Biochemist: The target is a bacterial ester cyclase: MQRSPLWLEYSLSGRKRGRSVTEDEAIEVARGIVACDNARDLEGYRALLWDDYHAEVNGAEGVTSGDAEADSLARYWRGFSDGYAAEELVVASGNIVTMRYRLTGTNDGEMEGRPATGRKIDVAGCTIFEVEEGRVRRVFRYLDVFTWLGQLGMLPADDT

The starting nanobody, numbered sequentially along its chain, is: EVQLVESGGGLVQPGGSLRLSCTASGMILGGGAMGWYRQAPGNQRELAATIDNSGFTLYADSVKGRFTISRDKNTVYLQMNSLKPEDTAVYYCHLIRFIGGLVFDDYWGQGTQVTVSS

Structural biologist: All structures and binding outcomes here are computed rather than measured.

Biochemist: Gain, loss or no change from mutating the nanobody's Gly32 to Arg, Asn53 to Asp and Phe98 to Leu?

Structural biologist: A predicted loss. Originally, Gly32 in CDR1 grazes target Val145, Asn53 in CDR2 hydrogen-bonds to target Asn58's backbone, and Phe98 in CDR3 lies against target Val57, Leu143, Val145 and Trp148. The variant has no reliable pose, leaving the cause open.

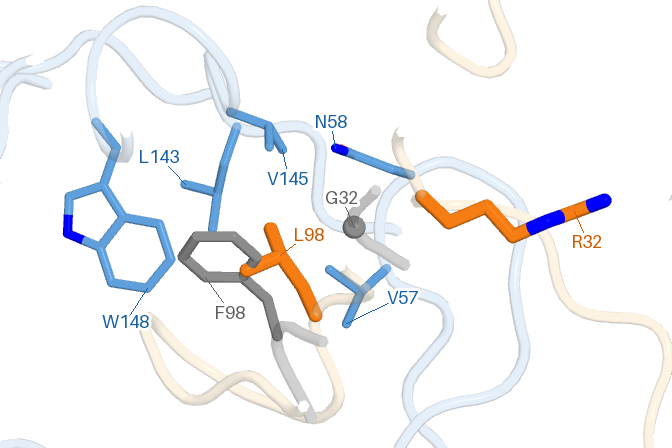
Phe98 to Leu and Gly32 to Arg near target Val57, Val145 and Trp148, with old side chains gray, new ones orange and target residues blue. Each close-up shows one of several predicted models, with close polar atoms joined by dashes; the discussion ignores those that don't recur across predictions.

Biochemist: What does Leu102 to Ala, in CDR3, do to affinity?

Structural biologist: Nothing meaningful in the prediction. Leucine touches target Tyr76, Leu103 and Leu143, while alanine reaches only Tyr76, so the extra packing seems dispensable.

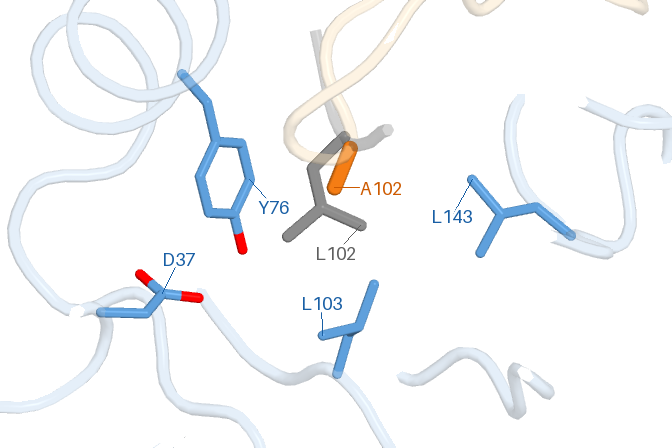
Leu102 to Ala beside target Tyr76, Leu103 and Leu143.

Biochemist: Does Asp106 to Ser, also in CDR3, strengthen binding?

Structural biologist: No, predicted binding weakens. Aspartate forms a salt bridge with target Arg114, which the neutral serine only brushes. The binder's Gly31 also loses a backbone hydrogen bond to target Val57, but the missing charge pair is the likelier cause.

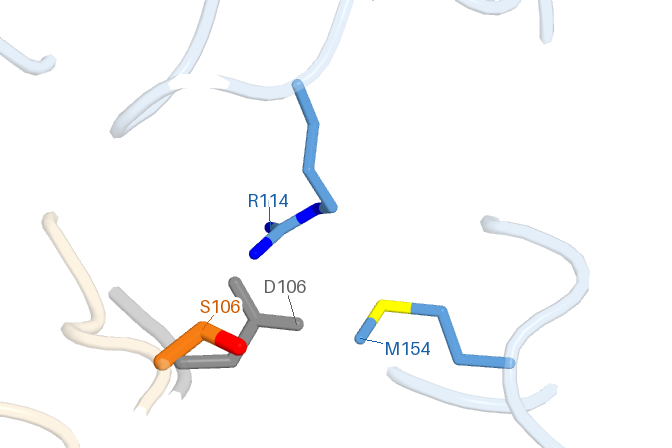
Asp106 to Ser beside target Arg114 and Met154.

Biochemist: Imagine changing only Phe56 to Arg, in CDR2. How would affinity compare?

Structural biologist: It is predicted to be higher, and this becomes the running best. Arginine's long side chain keeps phenylalanine's packing against target Phe146, while its charged tip pairs with target Asp144. That probably helps, though contacts also shift elsewhere, including a new backbone hydrogen bond from the binder's Phe104 to target Arg75.

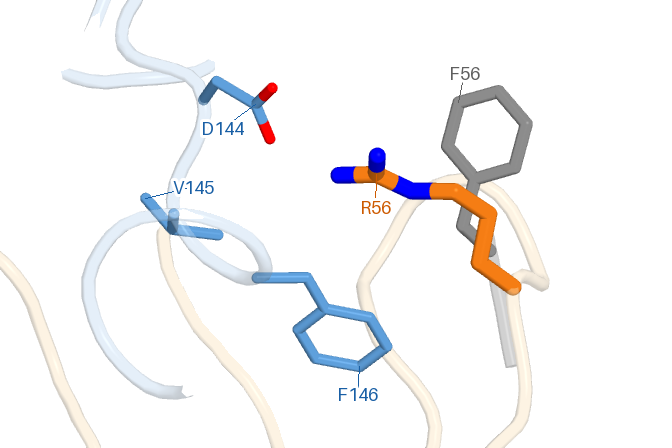
Phe56 to Arg beside target Asp144 and Phe146.

Biochemist: Is a variant with Gly31 to Leu, Gly101 to Ala and Asp106 to Ser stronger or weaker than the running best?

Structural biologist: Far weaker, as modelled. Leu31 stays at the margin, and Ala101 gains a backbone hydrogen bond to target Ser72 and packing against target Leu73. However, the salt bridge to target Arg114 disappears again, as does Phe104's new hydrogen bond. Ser106 plausibly explains part of the drop.

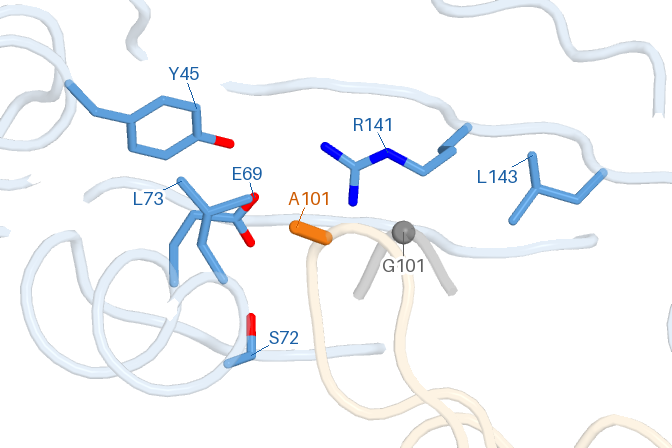
Gly101 to Ala near target Ser72 and Leu73.

Biochemist: Gain, loss or no change from Gly101 to Leu alone?

Structural biologist: No real predicted change. Glycine hardly meets the target, whereas leucine nestles against target Tyr76, Tyr101, Leu103 and Arg141. CDR3 apparently has room here, but filling it brings no clear benefit, so Gly101 stays.

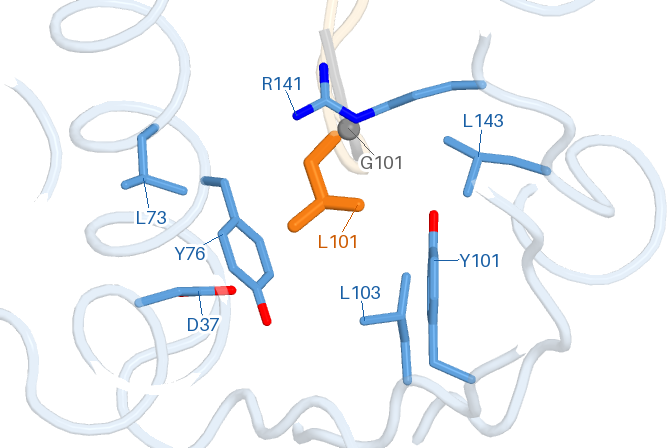
Gly101 to Leu among target Tyr76, Tyr101, Leu103 and Arg141.

Biochemist: What do Thr50 to Gln, Asp52 to Ser, Phe98 to Gly and Phe104 to Leu do together?

Structural biologist: They lower predicted affinity sharply, leaving no trustworthy pose. Thr50 and Asp52 normally rest on target Phe146, while both phenylalanines touch target Trp148, with Phe104 also reaching target Met111 and Met154. Removing both rings plausibly costs much hydrophobic packing, though no mutation is isolated.

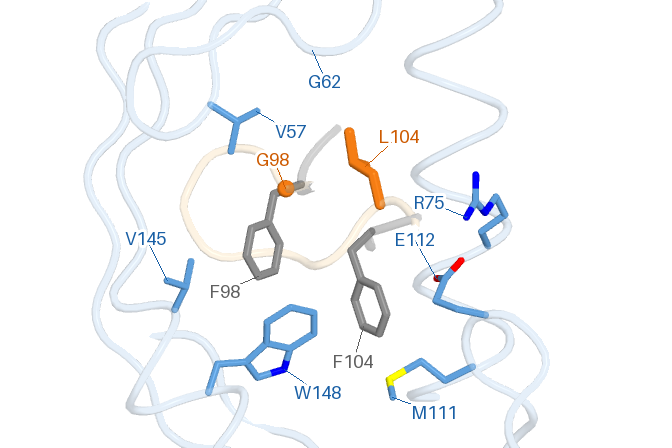
Phe104 to Leu and Phe98 to Gly, laid onto the earlier pose, near target Val57, Met111 and Trp148.

Biochemist: Does Asn53 to Pro strengthen the hold?

Structural biologist: No, predicted binding stays roughly level. Proline trades the hydrogen bond to target Asn58's backbone for packing against that residue and target Val145, apparently an even exchange. It isn't kept.

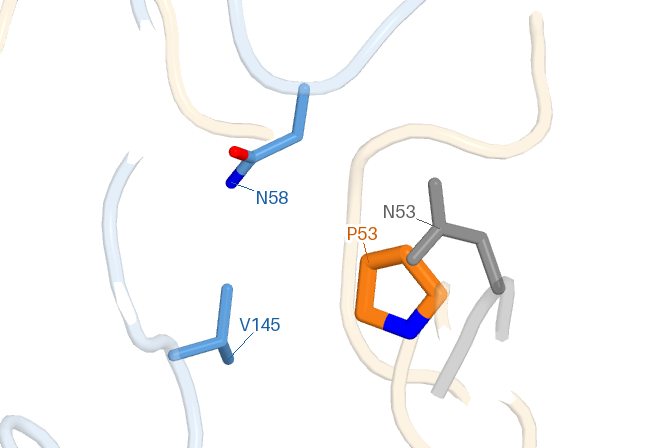
Asn53 to Pro beside target Asn58 and Val145.

Biochemist: Imagine Gly31 to Arg, Leu58 to Val, Ile99 to Val and Gly101 to Pro. How would that compare?

Structural biologist: Predicted affinity is comparable, so the running best stands. Arg31 remains peripheral, and Val58 keeps target Phe146 while swapping target Leu155 for Pro156. Position 99 loses its backbone hydrogen bond to target Val63, while Pro101 settles against target Arg141. Small gains and losses may cancel.

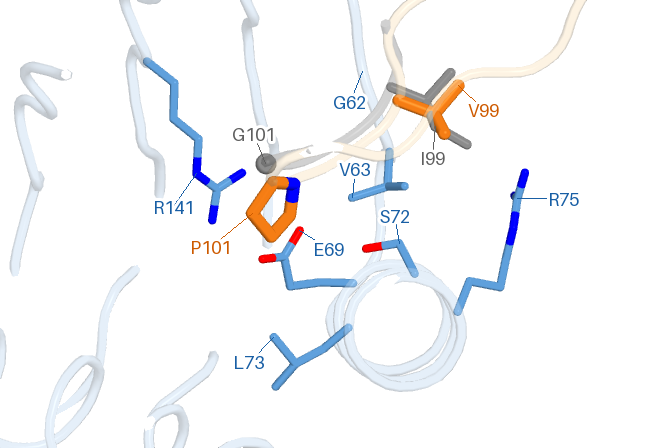
Ile99 to Val and Gly101 to Pro near target Val63 and Arg141.

Biochemist: Is the variant with Gly30 to Lys, Phe98 to Tyr and Val103 to Met stronger or weaker?

Structural biologist: Much weaker by prediction, with no dependable pose. Gly30 only skims target Ala60, but Phe98 occupies a hydrophobic patch and Val103 sits against the target helix carrying Ser72, Arg75 and Tyr76. An added hydroxyl or a longer side chain might fit poorly there, but that is conjecture.

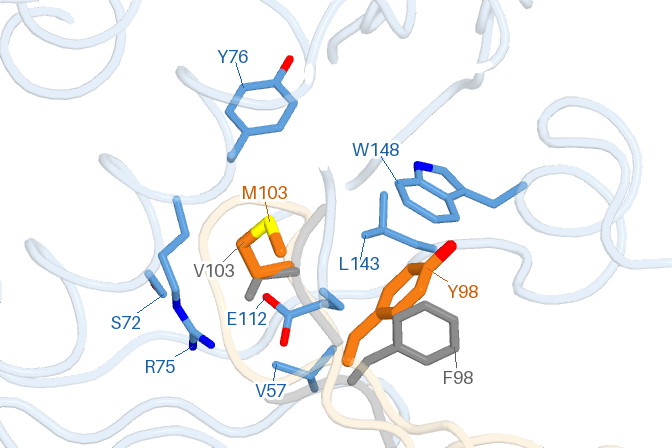
Phe98 to Tyr and Val103 to Met near target Val57, Ser72, Arg75 and Trp148.

Biochemist: Gain, loss or no change from Gly31 to Phe, Arg97 to Ala, Phe98 to Leu and Ile99 to Leu?

Structural biologist: A computed loss. Phe31 makes only glancing contact, Ala97 loses arginine's light touch on target Glu61 and Gly62, and Leu98 keeps the ring's partners. The backbone hydrogen bonds from binder 99 to target Val63 and binder 104 to target Arg75 both vanish, suggesting CDR3 sits less well.

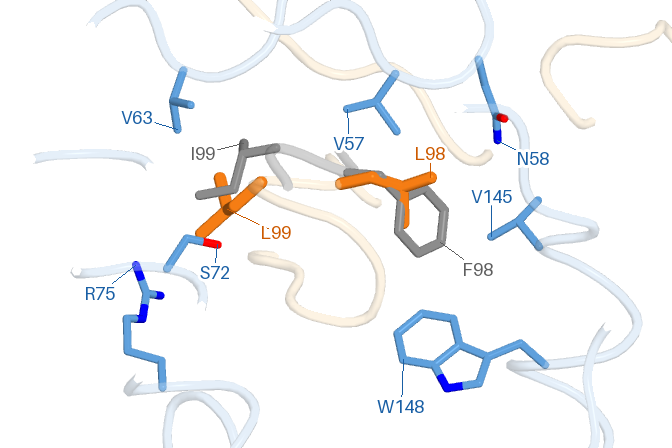
Phe98 to Leu and Ile99 to Leu near target Val57, Val63 and Trp148.

Biochemist: What does Arg97 to Tyr do by itself?

Structural biologist: It lowers predicted affinity. Tyrosine finds no lasting contact, those same backbone hydrogen bonds go, and the binder's Phe98 leaves target Val57. Since arginine hardly engages the target, the ring may act indirectly by disturbing CDR3.

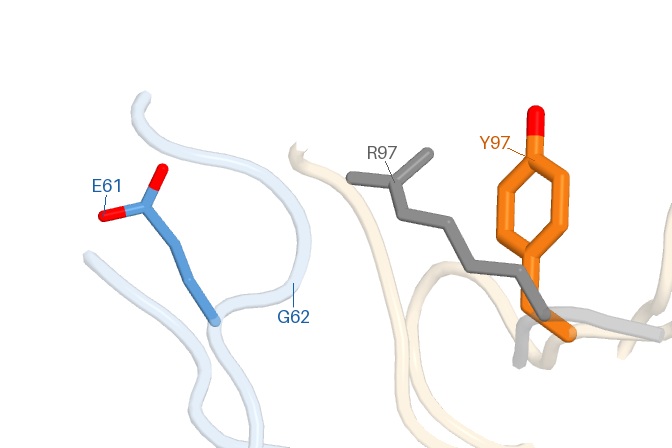
Arg97 to Tyr near target Glu61 and Gly62.

Biochemist: Do Gly31 to Arg, Gly32 to Arg and Ala33 to Val, all in CDR1, strengthen binding?

Structural biologist: Yes, in the prediction, and all three carry forward. Arg31 and Val33 touch only lightly, but Arg32 rests on target Ala60 and hydrogen-bonds to target Glu61's backbone, where glycine had no steady contact. The binder's Arg97 also gains a hydrogen bond to target Gly62's backbone. Arg32 is a plausible contributor, though it also appeared in the first variant, which fared worse.

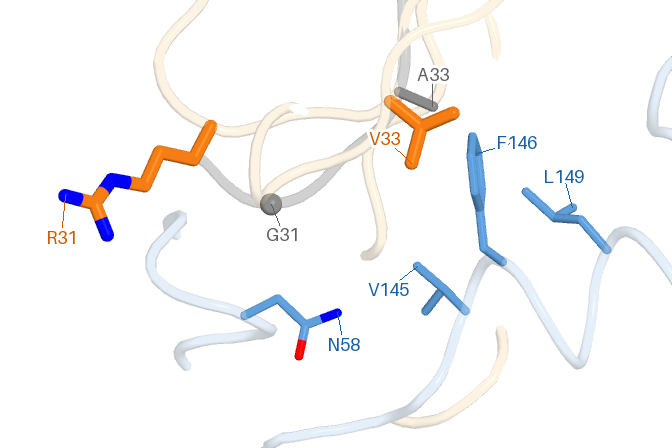
Gly31 to Arg and Ala33 to Val near target Asn58, Val145 and Phe146, with the old binder laid onto the new pose.

Biochemist: Imagine adding Asn53 to Pro, Leu58 to Val, Arg97 to Asn and Val103 to Thr. How would affinity compare?

Structural biologist: Predicted affinity is higher, making this the running best. Threonine resembles valine in shape but has a hydroxyl, and it hydrogen-bonds to target Ser72's backbone. Val58 lies against target Phe146 and Pro156, and framework Lys64 gains a salt bridge to target Asp159. Pro53 and Asn97 make less contact than their predecessors. The credit can't be divided.

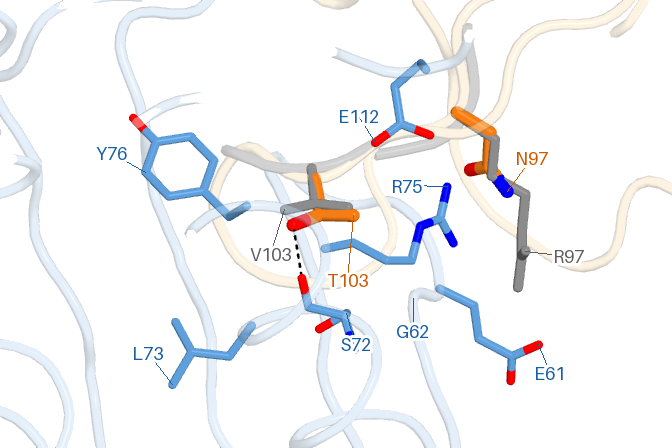
Val103 to Thr and Arg97 to Asn near target Glu61, Ser72 and Arg75.

Biochemist: Is a variant with Ile28 to Leu, Arg56 to Tyr, Gly101 to Met and Asp106 to Leu stronger or weaker?

Structural biologist: Far weaker in the model. Leu28 loses isoleucine's contact with target Glu61, Tyr56 still meets target Phe146, and Met101 reaches target Leu103 and Arg141. Leu106 lies against target Glu112 instead of pairing with target Arg114, and Lys64's salt bridge goes too. The added packing seemingly can't replace those charge pairs.

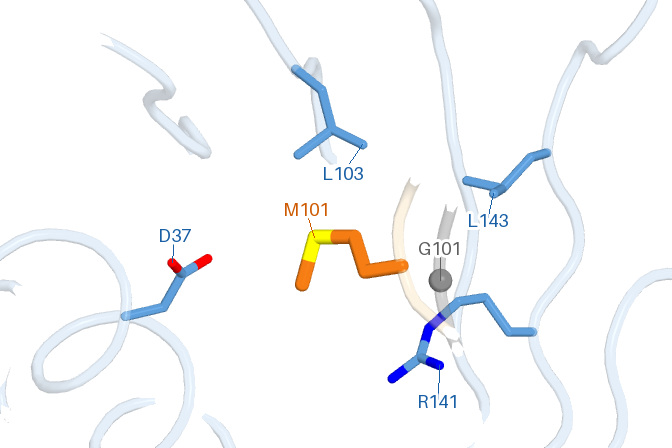
Gly101 to Met beside target Leu103 and Arg141.

Biochemist: Gain, loss or no change from Ile51 to Met, Tyr59 to Phe, Ile99 to Val and Asp105 to Asn?

Structural biologist: A predicted loss. Positions 51 and 59 remain marginal. Val99 keeps the backbone bond to target Val63 but no longer reaches target Ser72. Asn105 removes a like-charge encounter with target Glu112, yet reduces a salt bridge with target Arg75 to a hydrogen bond, perhaps a poor trade.

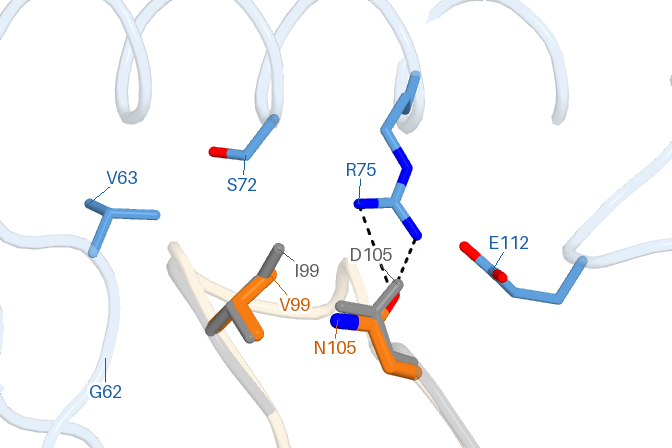
Ile99 to Val and Asp105 to Asn near target Val63, Ser72, Arg75 and Glu112.

Biochemist: What do Arg56 to Tyr, Thr103 to Ser and Asp106 to Gln do to affinity?

Structural biologist: They lower it greatly in the prediction, and no convincing pose emerges. Arg56 had rested on target Phe146 and Thr103 on target Ser72 and Arg75. Glutamine lacks the charge to pair with target Arg114, which fits the earlier losses at 106, though the other mutations may contribute.

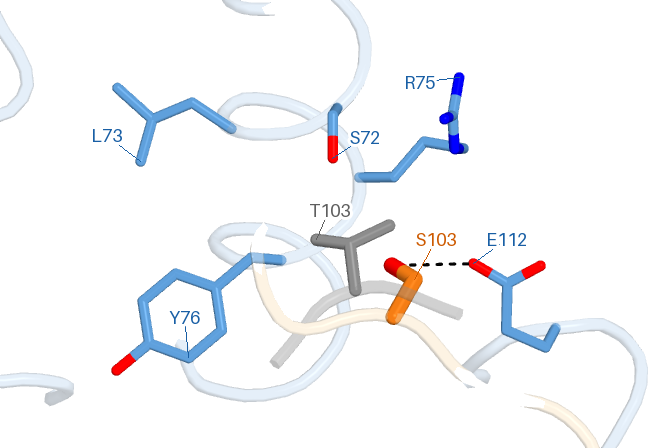
Thr103 to Ser beside target Ser72 and Arg75.

Biochemist: Which design is best overall?

Structural biologist: The one carrying Arg31, Arg32, Val33, Pro53, Arg56, Val58, Asn97 and Thr103. It has a confidently modelled interface and is predicted to bind far better than the start: EVQLVESGGGLVQPGGSLRLSCTASGMILGRRVMGWYRQAPGNQRELAATIDPSGRTVYADSVKGRFTISRDKNTVYLQMNSLKPEDTAVYYCHLINFIGGLTFDDYWGQGTQVTVSS

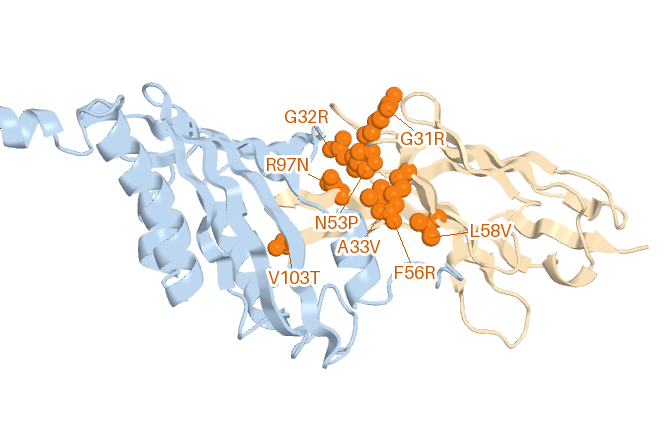
The final complex, with the target pale blue, the binder pale orange and side chains that differ from the start as orange spheres.

Biochemist: What does this target want from a binder?

Structural biologist: The predictions favor a CDR3 with aromatic Phe98 and Phe104 against the patch around target Trp148, and acidic Asp105 and Asp106 facing target Arg75 and Arg114. Ile99 and the small, polar Thr103 hydrogen-bond to the backbone at target Val63 and Ser72. In CDR2, positions 50, 52, 56 and 58 cover target Phe146, with arginine preferred at 56, although its salt bridge to target Asp144 isn't evident in the final model. In CDR1, Arg32 reaches target Glu61's backbone.

They argue against neutralizing Asp106, putting tyrosine at 97 or replacing Phe98, though that last change was only tried alongside others. Extra hydrophobic bulk at 101 brings no clear predicted benefit, and 102 tolerates a smaller side chain.